# Side-chain edits in a minibinder against ribosomal protein bS18

Target, bacterial small ribosomal subunit protein bS18: MEEKSNRSARDFRRGRPRRSRRKVCIFCAEHVDHVDYKDLNRLSKLISENGKILPRRMTGTCAGHQRHVTTAIKRARQVALLPYTDA

Starting design, a 63-residue helical minibinder: PPSLEEELARFRAVLESPAEARRLLRSAERRIRLAEAARRPRPAKIRFFKRTRSLLEEYLRQQ

This is the structural model for those sequences.
């Protein structure tokens, strides 16, 4: 059996790593490749109260799906399904 | 600001059928109901989706 963790007792005070909370990409979890611009319920959760597209850090969306989210939101704005940002 | 005709032209360029527009109209109506029933209703959101509903109704009238 290997010994326990590589962490040294001397470094625990200073080297305590910040553990970020991972958010799961909802599209990966649902095995969805396409982001439907007509899904107002889902897209409304991906914009702020001011209509700005929320960053991946806040939603957990992966890089691939974030590109699709951006495209879908922009399309939804074009048809007045989602608001533009405050001017 | 875009005119009504400019917004309708955008709908024609993006919407594939009147059936799609009717489905979106029902979705806009659902968003209005949910926003009005929320514990913290947001008037700007309600106004936005009411405008969306009006645009879709006008689009469908012109089909």
């Amino acid at each position: 059996m290997e010994e326990k963790s590589n962490r040294s007792a001397r470094d625990f005070r200073r080297g305590r790593p910040r553990r970020s909370r991972r958010k799961v990409c909802i599209f990966c979890a649902e095995h969805v490749d396409h982001v439907d611009y007509k899904d107002l319920n889902r897209l409304s959760k991906l914009i702020s109260e001011n209509g700005k597209i929320l960053p991946r850090r806040m939603t957990g969306t992966c890089a691939g799906h974030q590109r699709h989210v951006t495209t879908a939101i922009k399309r939804a704005r074009q048809v007045a399904l989602l608001p533009y940002t405050d001017a | 600001p875009p005119s009504l005709e400019e917004e309708l032209a955008r709908f024609r360029a993006v919407l594939e059928s009147p059936a799609e527009a009717r489905r979106l109209l029902r979705s806009a109506e659902r968003r209005i109901r949910l926003a009005e029933a929320a514990r913290r209703p947001r008037p700007a959101k309600i106004r936005f989706f009411k405008r969306t509903r009006s645009l879709l109704e006008e689009y469908l009238r012109q089909q």

The site on bS18 comprised two segments: Tyr37, Lys38, Leu40 and Asn41 in one, and Arg75 and Gln78 through Tyr84 in the other. The second included a nonpolar run of Val79, Ala80, Leu81, Leu82 and Pro83, leading from a helix into a loop. All structures and outcomes below were computed, and none was checked by experiment.

## 1. p.Glu20Arg

The p.Glu20Arg variant underperformed the starting design in silico. Glu20, in binder helix 2, had packed against target Lys38 and formed a salt bridge with it. With arginine, no reliable binding arrangement emerged, possibly because an attraction had become a repulsion between positive charges. The starting sequence remained the working design.

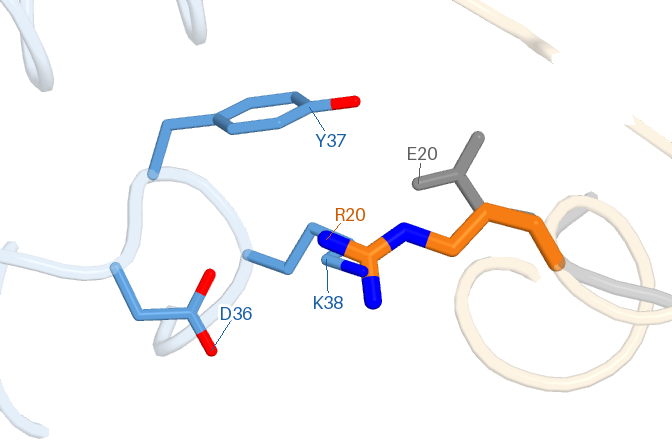
The p.Glu20Arg variant laid onto the earlier pose, with the old side chain gray, the new one orange, and target Asp36, Tyr37 and Lys38 blue. The close-ups each come from a single predicted structure, whose polar contacts are dashed; the discussion ignores those that don't recur across predictions.

## 2. p.Thr52Trp

The calculation strongly disfavored p.Thr52Trp, and the edit was dropped. Thr52, in binder helix 3, had only grazed target Ala80 and Leu81, and the variant could not be placed with confidence. A light contact need not mean spare room: the indole ring was probably too bulky here.

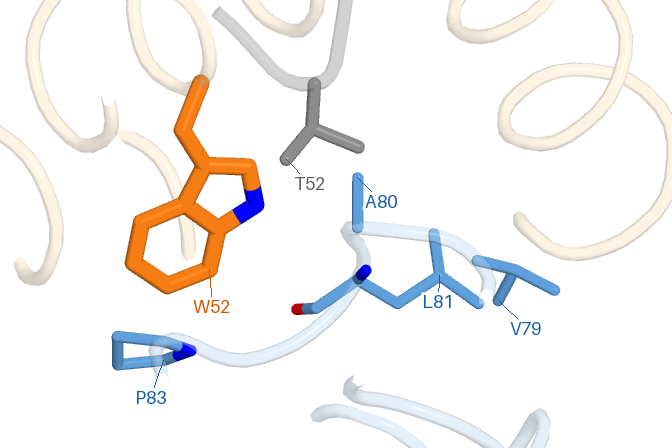
The p.Thr52Trp edit beside target Val79, Ala80, Leu81 and Pro83.

## 3. p.Phe48Leu

With p.Phe48Leu, the modelled interaction got weaker, so the working design stood. Phe48, in binder helix 3, had rested against target Leu81, Leu82 and Pro83, whereas the variant's placement was uncertain. Leucine is also hydrophobic, but may have covered this loop less well than a broad ring.

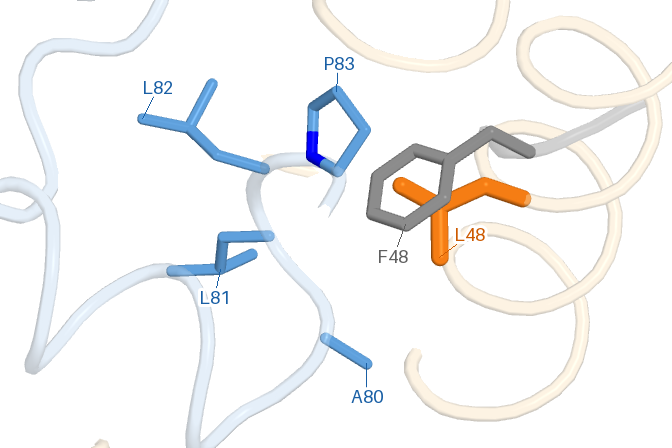
The p.Phe48Leu edit with target Ala80, Leu81, Leu82 and Pro83.

## 4. p.Leu24Val

The p.Leu24Val variant came out far ahead in the prediction and became the working design. In binder helix 2, Leu24 had packed against target Lys38 and Leu81; valine met Leu40 instead. Binder Arg42 gained a hydrogen bond to target Asn50 and binder Phe49 reached target Pro83, while binder Phe11 lost contact with target Ala80. The shorter side chain may have let the surrounding surfaces fit together better.

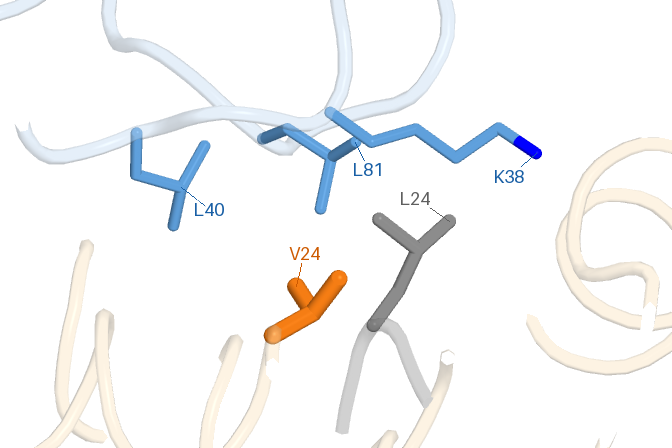
The p.Leu24Val edit among target Lys38, Leu40 and Leu81.

## 5. p.Phe48Ile

In silico, p.Phe48Ile underperformed the new working design by a wide margin and was set aside. Binder Phe48 by now lay against target Ala80, Leu81, Leu82 and Pro83. Isoleucine gave no dependable complex, suggesting that a branched aliphatic group could not stand in for the flat ring.

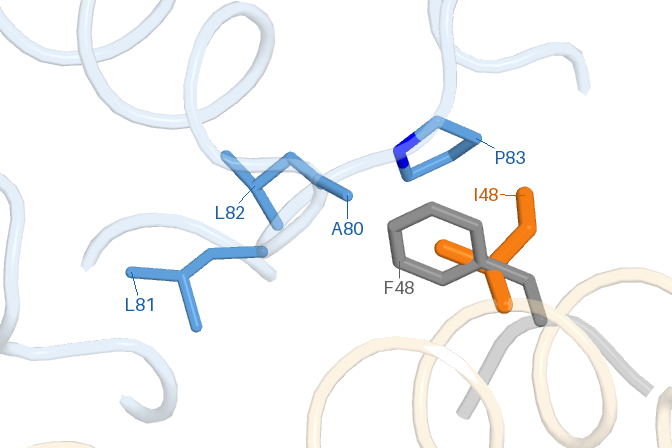
The p.Phe48Ile edit facing target Ala80 through Pro83.

## 6. p.Arg42Lys

The p.Arg42Lys edit was disfavored by the calculation and was not kept. Arg42, in a binder loop, had formed a hydrogen bond to target Asn50 and a salt bridge with Asp86. Lysine kept the hydrogen bond and touched target Glu49, but the salt bridge disappeared, as did the contact of binder Phe49 with target Pro83. Positive charge alone apparently did not replace arginine's longer reach and forked tip.

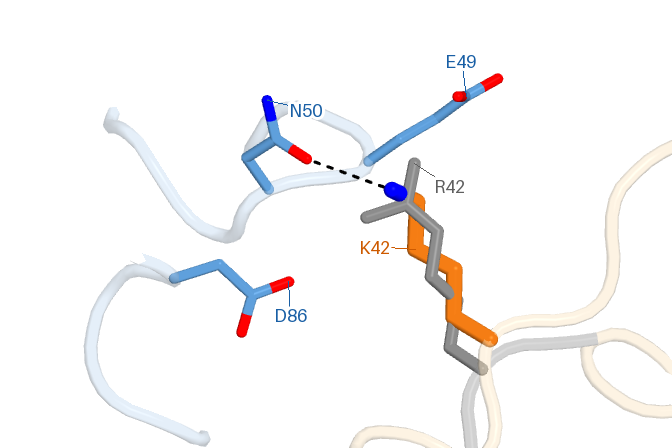
The p.Arg42Lys edit near target Glu49, Asn50 and Asp86.

## 7. p.Arg23Glu

The modelled interaction got stronger with p.Arg23Glu, which was carried forward. Arg23, in binder helix 2, had made no consistent target contact; glutamate packed against target Lys38 and formed a salt bridge with it. Removing a positive charge near that lysine plausibly helped, as may the new contact.

The binder also shifted, so the gain could not be assigned to the salt bridge alone. Its Arg10 now met target Gln78 and Tyr84, and its Phe11 exchanged target Leu81 for Gln78. Target Lys38 lost a backbone hydrogen bond with binder Val14 and its packing with binder Glu20.

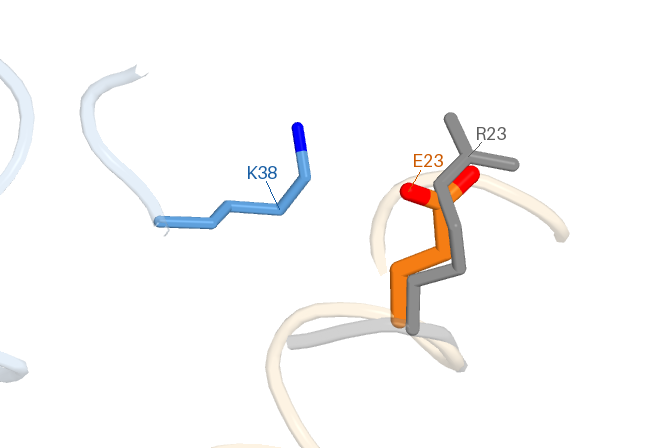
The p.Arg23Glu edit and target Lys38, with the old binder laid onto the new pose.

## 8. p.Val14Ser

The p.Val14Ser variant came out behind in the prediction, and valine stayed. Val14, in binder helix 1, had nestled among target Tyr37, Arg75, Gln78 and Val79; serine offered only a backbone hydrogen bond to Arg75. Binder Arg10 and Phe11 lost target Gln78, and Arg10 also lost target Tyr84. A new salt bridge from binder Glu20 to target Arg75 and contact between binder Ser27 and target Leu81 seemed insufficient to repay the lost packing.

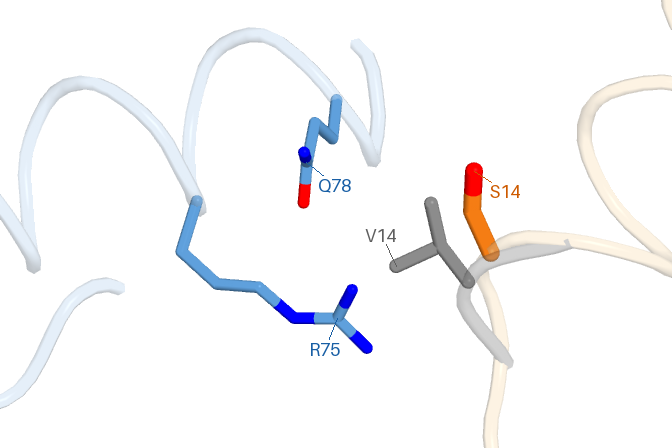
The p.Val14Ser edit near target Arg75 and Gln78, with the old binder laid onto the new pose.

## 9. p.Phe48Leu

Applied to the updated working design, p.Phe48Leu made the modelled interaction much weaker and was again discarded. The ring's packing across target Ala80 through Pro83 gave way to an uncertain arrangement. The penalty exceeded that in round 3, perhaps because this interface had more to lose.

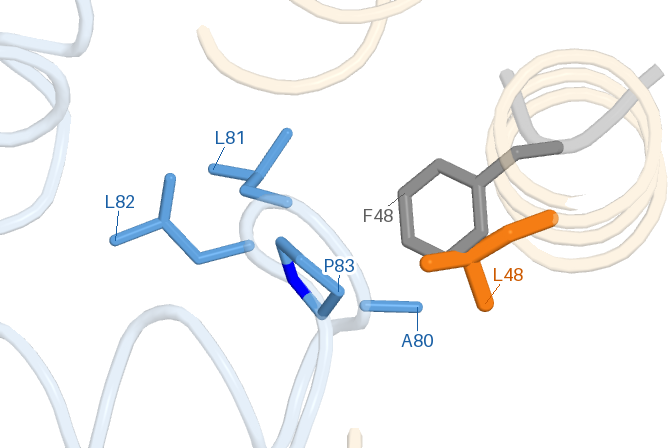
The p.Phe48Leu edit alongside target Ala80 through Pro83.

## 10. p.Arg31His

The prediction was essentially unchanged by p.Arg31His, and arginine was retained. Arg31, in binder helix 2, had packed against target Leu40 and hydrogen-bonded to Asn41. Histidine preserved only the packing, suggesting that the hydrogen bond added little, as is common where water competes for polar groups.

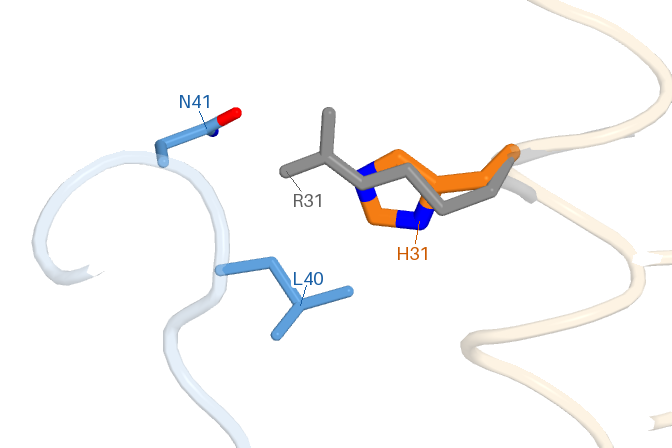
The p.Arg31His edit beside target Leu40 and Asn41.

## 11. p.Phe48Asn

The p.Phe48Asn variant came out far behind in the prediction and was dropped. With a small polar amide replacing the ring that had covered target Ala80 through Pro83, the binder found no convincing placement. Asparagine presumably supplied neither the area nor the hydrophobic character suited to this patch.

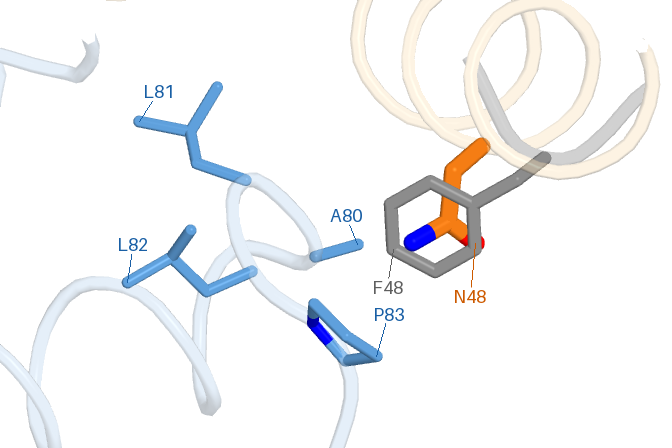
The p.Phe48Asn edit with target Ala80 through Pro83.

## 12. p.Thr52Tyr

In this round, p.Thr52Tyr heavily underperformed in silico, leaving the working design unchanged. Binder Thr52 by now packed against target Ala80 and hydrogen-bonded to its backbone. Tyrosine yielded no trustworthy complex. Its hydroxyl sits much farther from the main chain, and its ring, like tryptophan's, probably crowded the target loop.

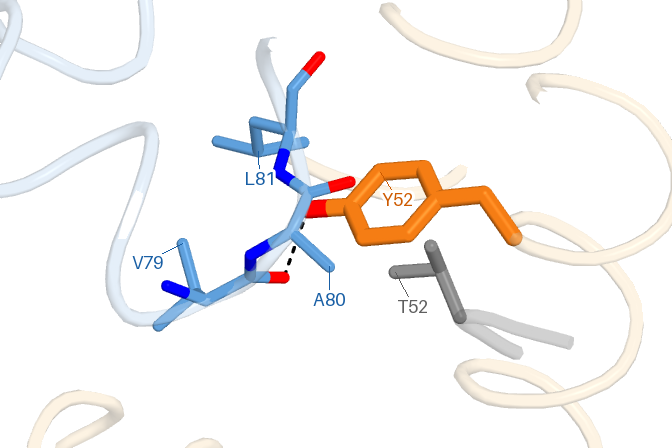
The p.Thr52Tyr edit near target Val79, Ala80 and Leu81.

## 13. p.Ser27Ile

The calculation favored p.Ser27Ile, and the edit joined the working design. Ser27, in binder helix 2, had only brushed target Lys38, Leu40 and Leu81. Isoleucine packed against these residues, although binder Val24 lost a contact with target Val79. The larger nonpolar side chain likely filled space between the leucines and the hydrocarbon stem of the lysine.

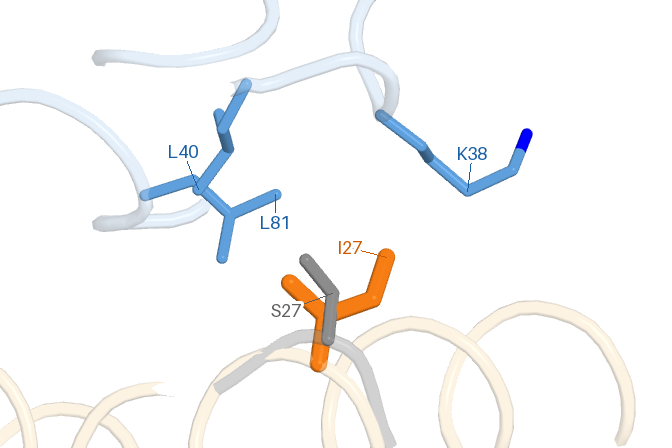
The p.Ser27Ile edit among target Lys38, Leu40 and Leu81.

## 14. p.Phe49Tyr

The p.Phe49Tyr variant came out about level in the prediction and was not adopted. Phe49, in binder helix 3, had leaned on target Leu40 and Leu81, which tyrosine merely skimmed. Close packing at this position therefore appeared less important than at neighboring Phe48.

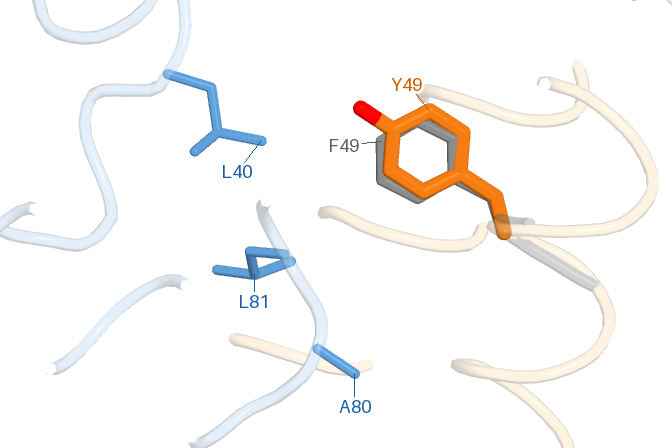
The p.Phe49Tyr edit beside target Leu40, Ala80 and Leu81.

## 15. p.Glu23Trp

The calculation neither favored nor disfavored p.Glu23Trp, so glutamate stayed. By this stage binder Glu23 packed against target Lys38 without a salt bridge, and tryptophan did likewise. The gain in round 7 may thus have owed more to packing, or to removing arginine, than to negative charge.

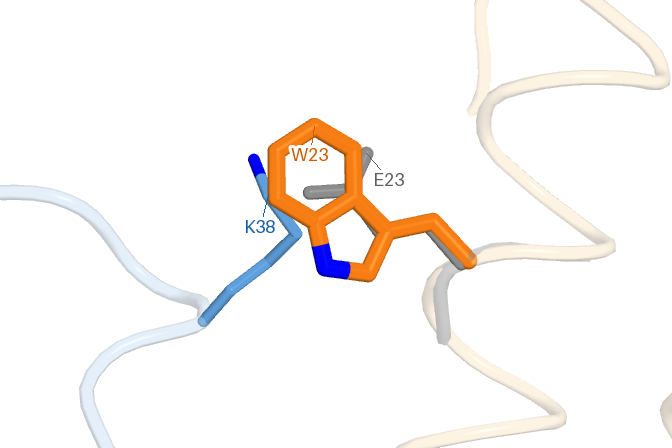
The p.Glu23Trp edit next to target Lys38.

## 16. p.Phe11Ile

With p.Phe11Ile, the modelled interaction held roughly steady, and the edit was not carried forward. Phe11, in binder helix 1, had lain against target Gln78, Val79 and Ala80; isoleucine made only glancing contact with Gln78 and Val79. The contacts did not explain why this loss was tolerated.

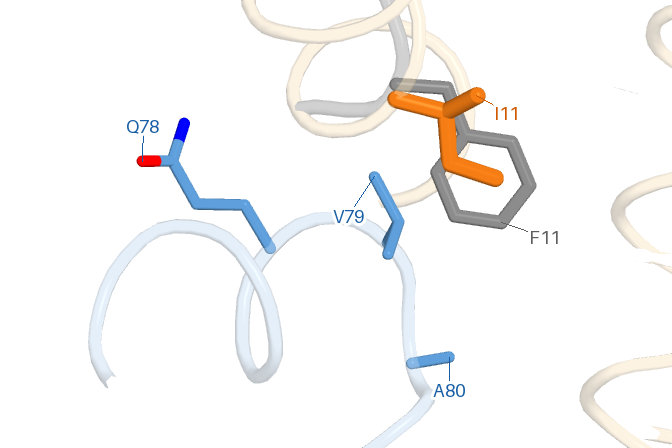
The p.Phe11Ile edit with target Gln78, Val79 and Ala80.

## Final design and target preferences

The best design carried p.Arg23Glu + p.Leu24Val + p.Ser27Ile. It far outperformed the starting design in silico, and its interface was predicted with confidence.

Final sequence: PPSLEEELARFRAVLESPAEAREVLRIAERRIRLAEAARRPRPAKIRFFKRTRSLLEEYLRQQ

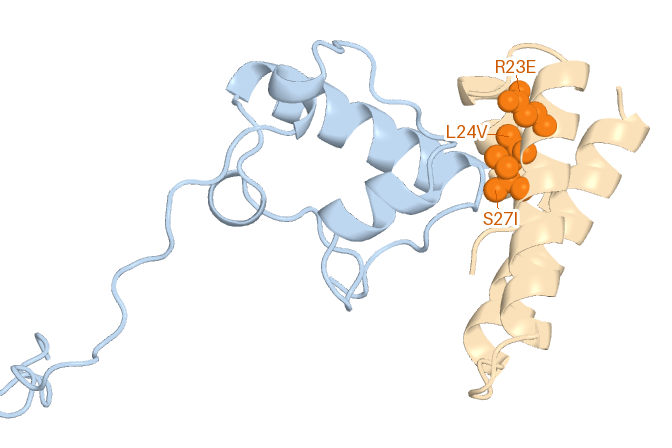
The whole final complex, with the target pale blue, the binder pale orange, and side chains that differ from the start as orange spheres.

The predictions favored a binder that covered the target's nonpolar surface with closely fitted side chains. Against target Ala80 through Pro83, they preferred phenylalanine at binder position 48 to every replacement tried. They favored a small residue, threonine, at position 52 beside the target Ala80 backbone, and nonpolar valine at position 14 among target Tyr37, Arg75, Gln78 and Val79.

Along binder helix 2, they favored compact valine at 24, which finally contacted target Tyr37, Lys38 and Leu81, and isoleucine at 27. Near target Lys38, glutamate suited binder position 20, and glutamate or tryptophan suited 23. Binder positions 11, 31 and 49 each tolerated the one alternative tried. Arginine was preferred to lysine at 42, although that residue was not among the final contacts.

By these predictions, the binder edits to avoid were aliphatic or small polar replacements of Phe48, bulky aromatics at 52, serine at 14, and arginine at 20 or 23.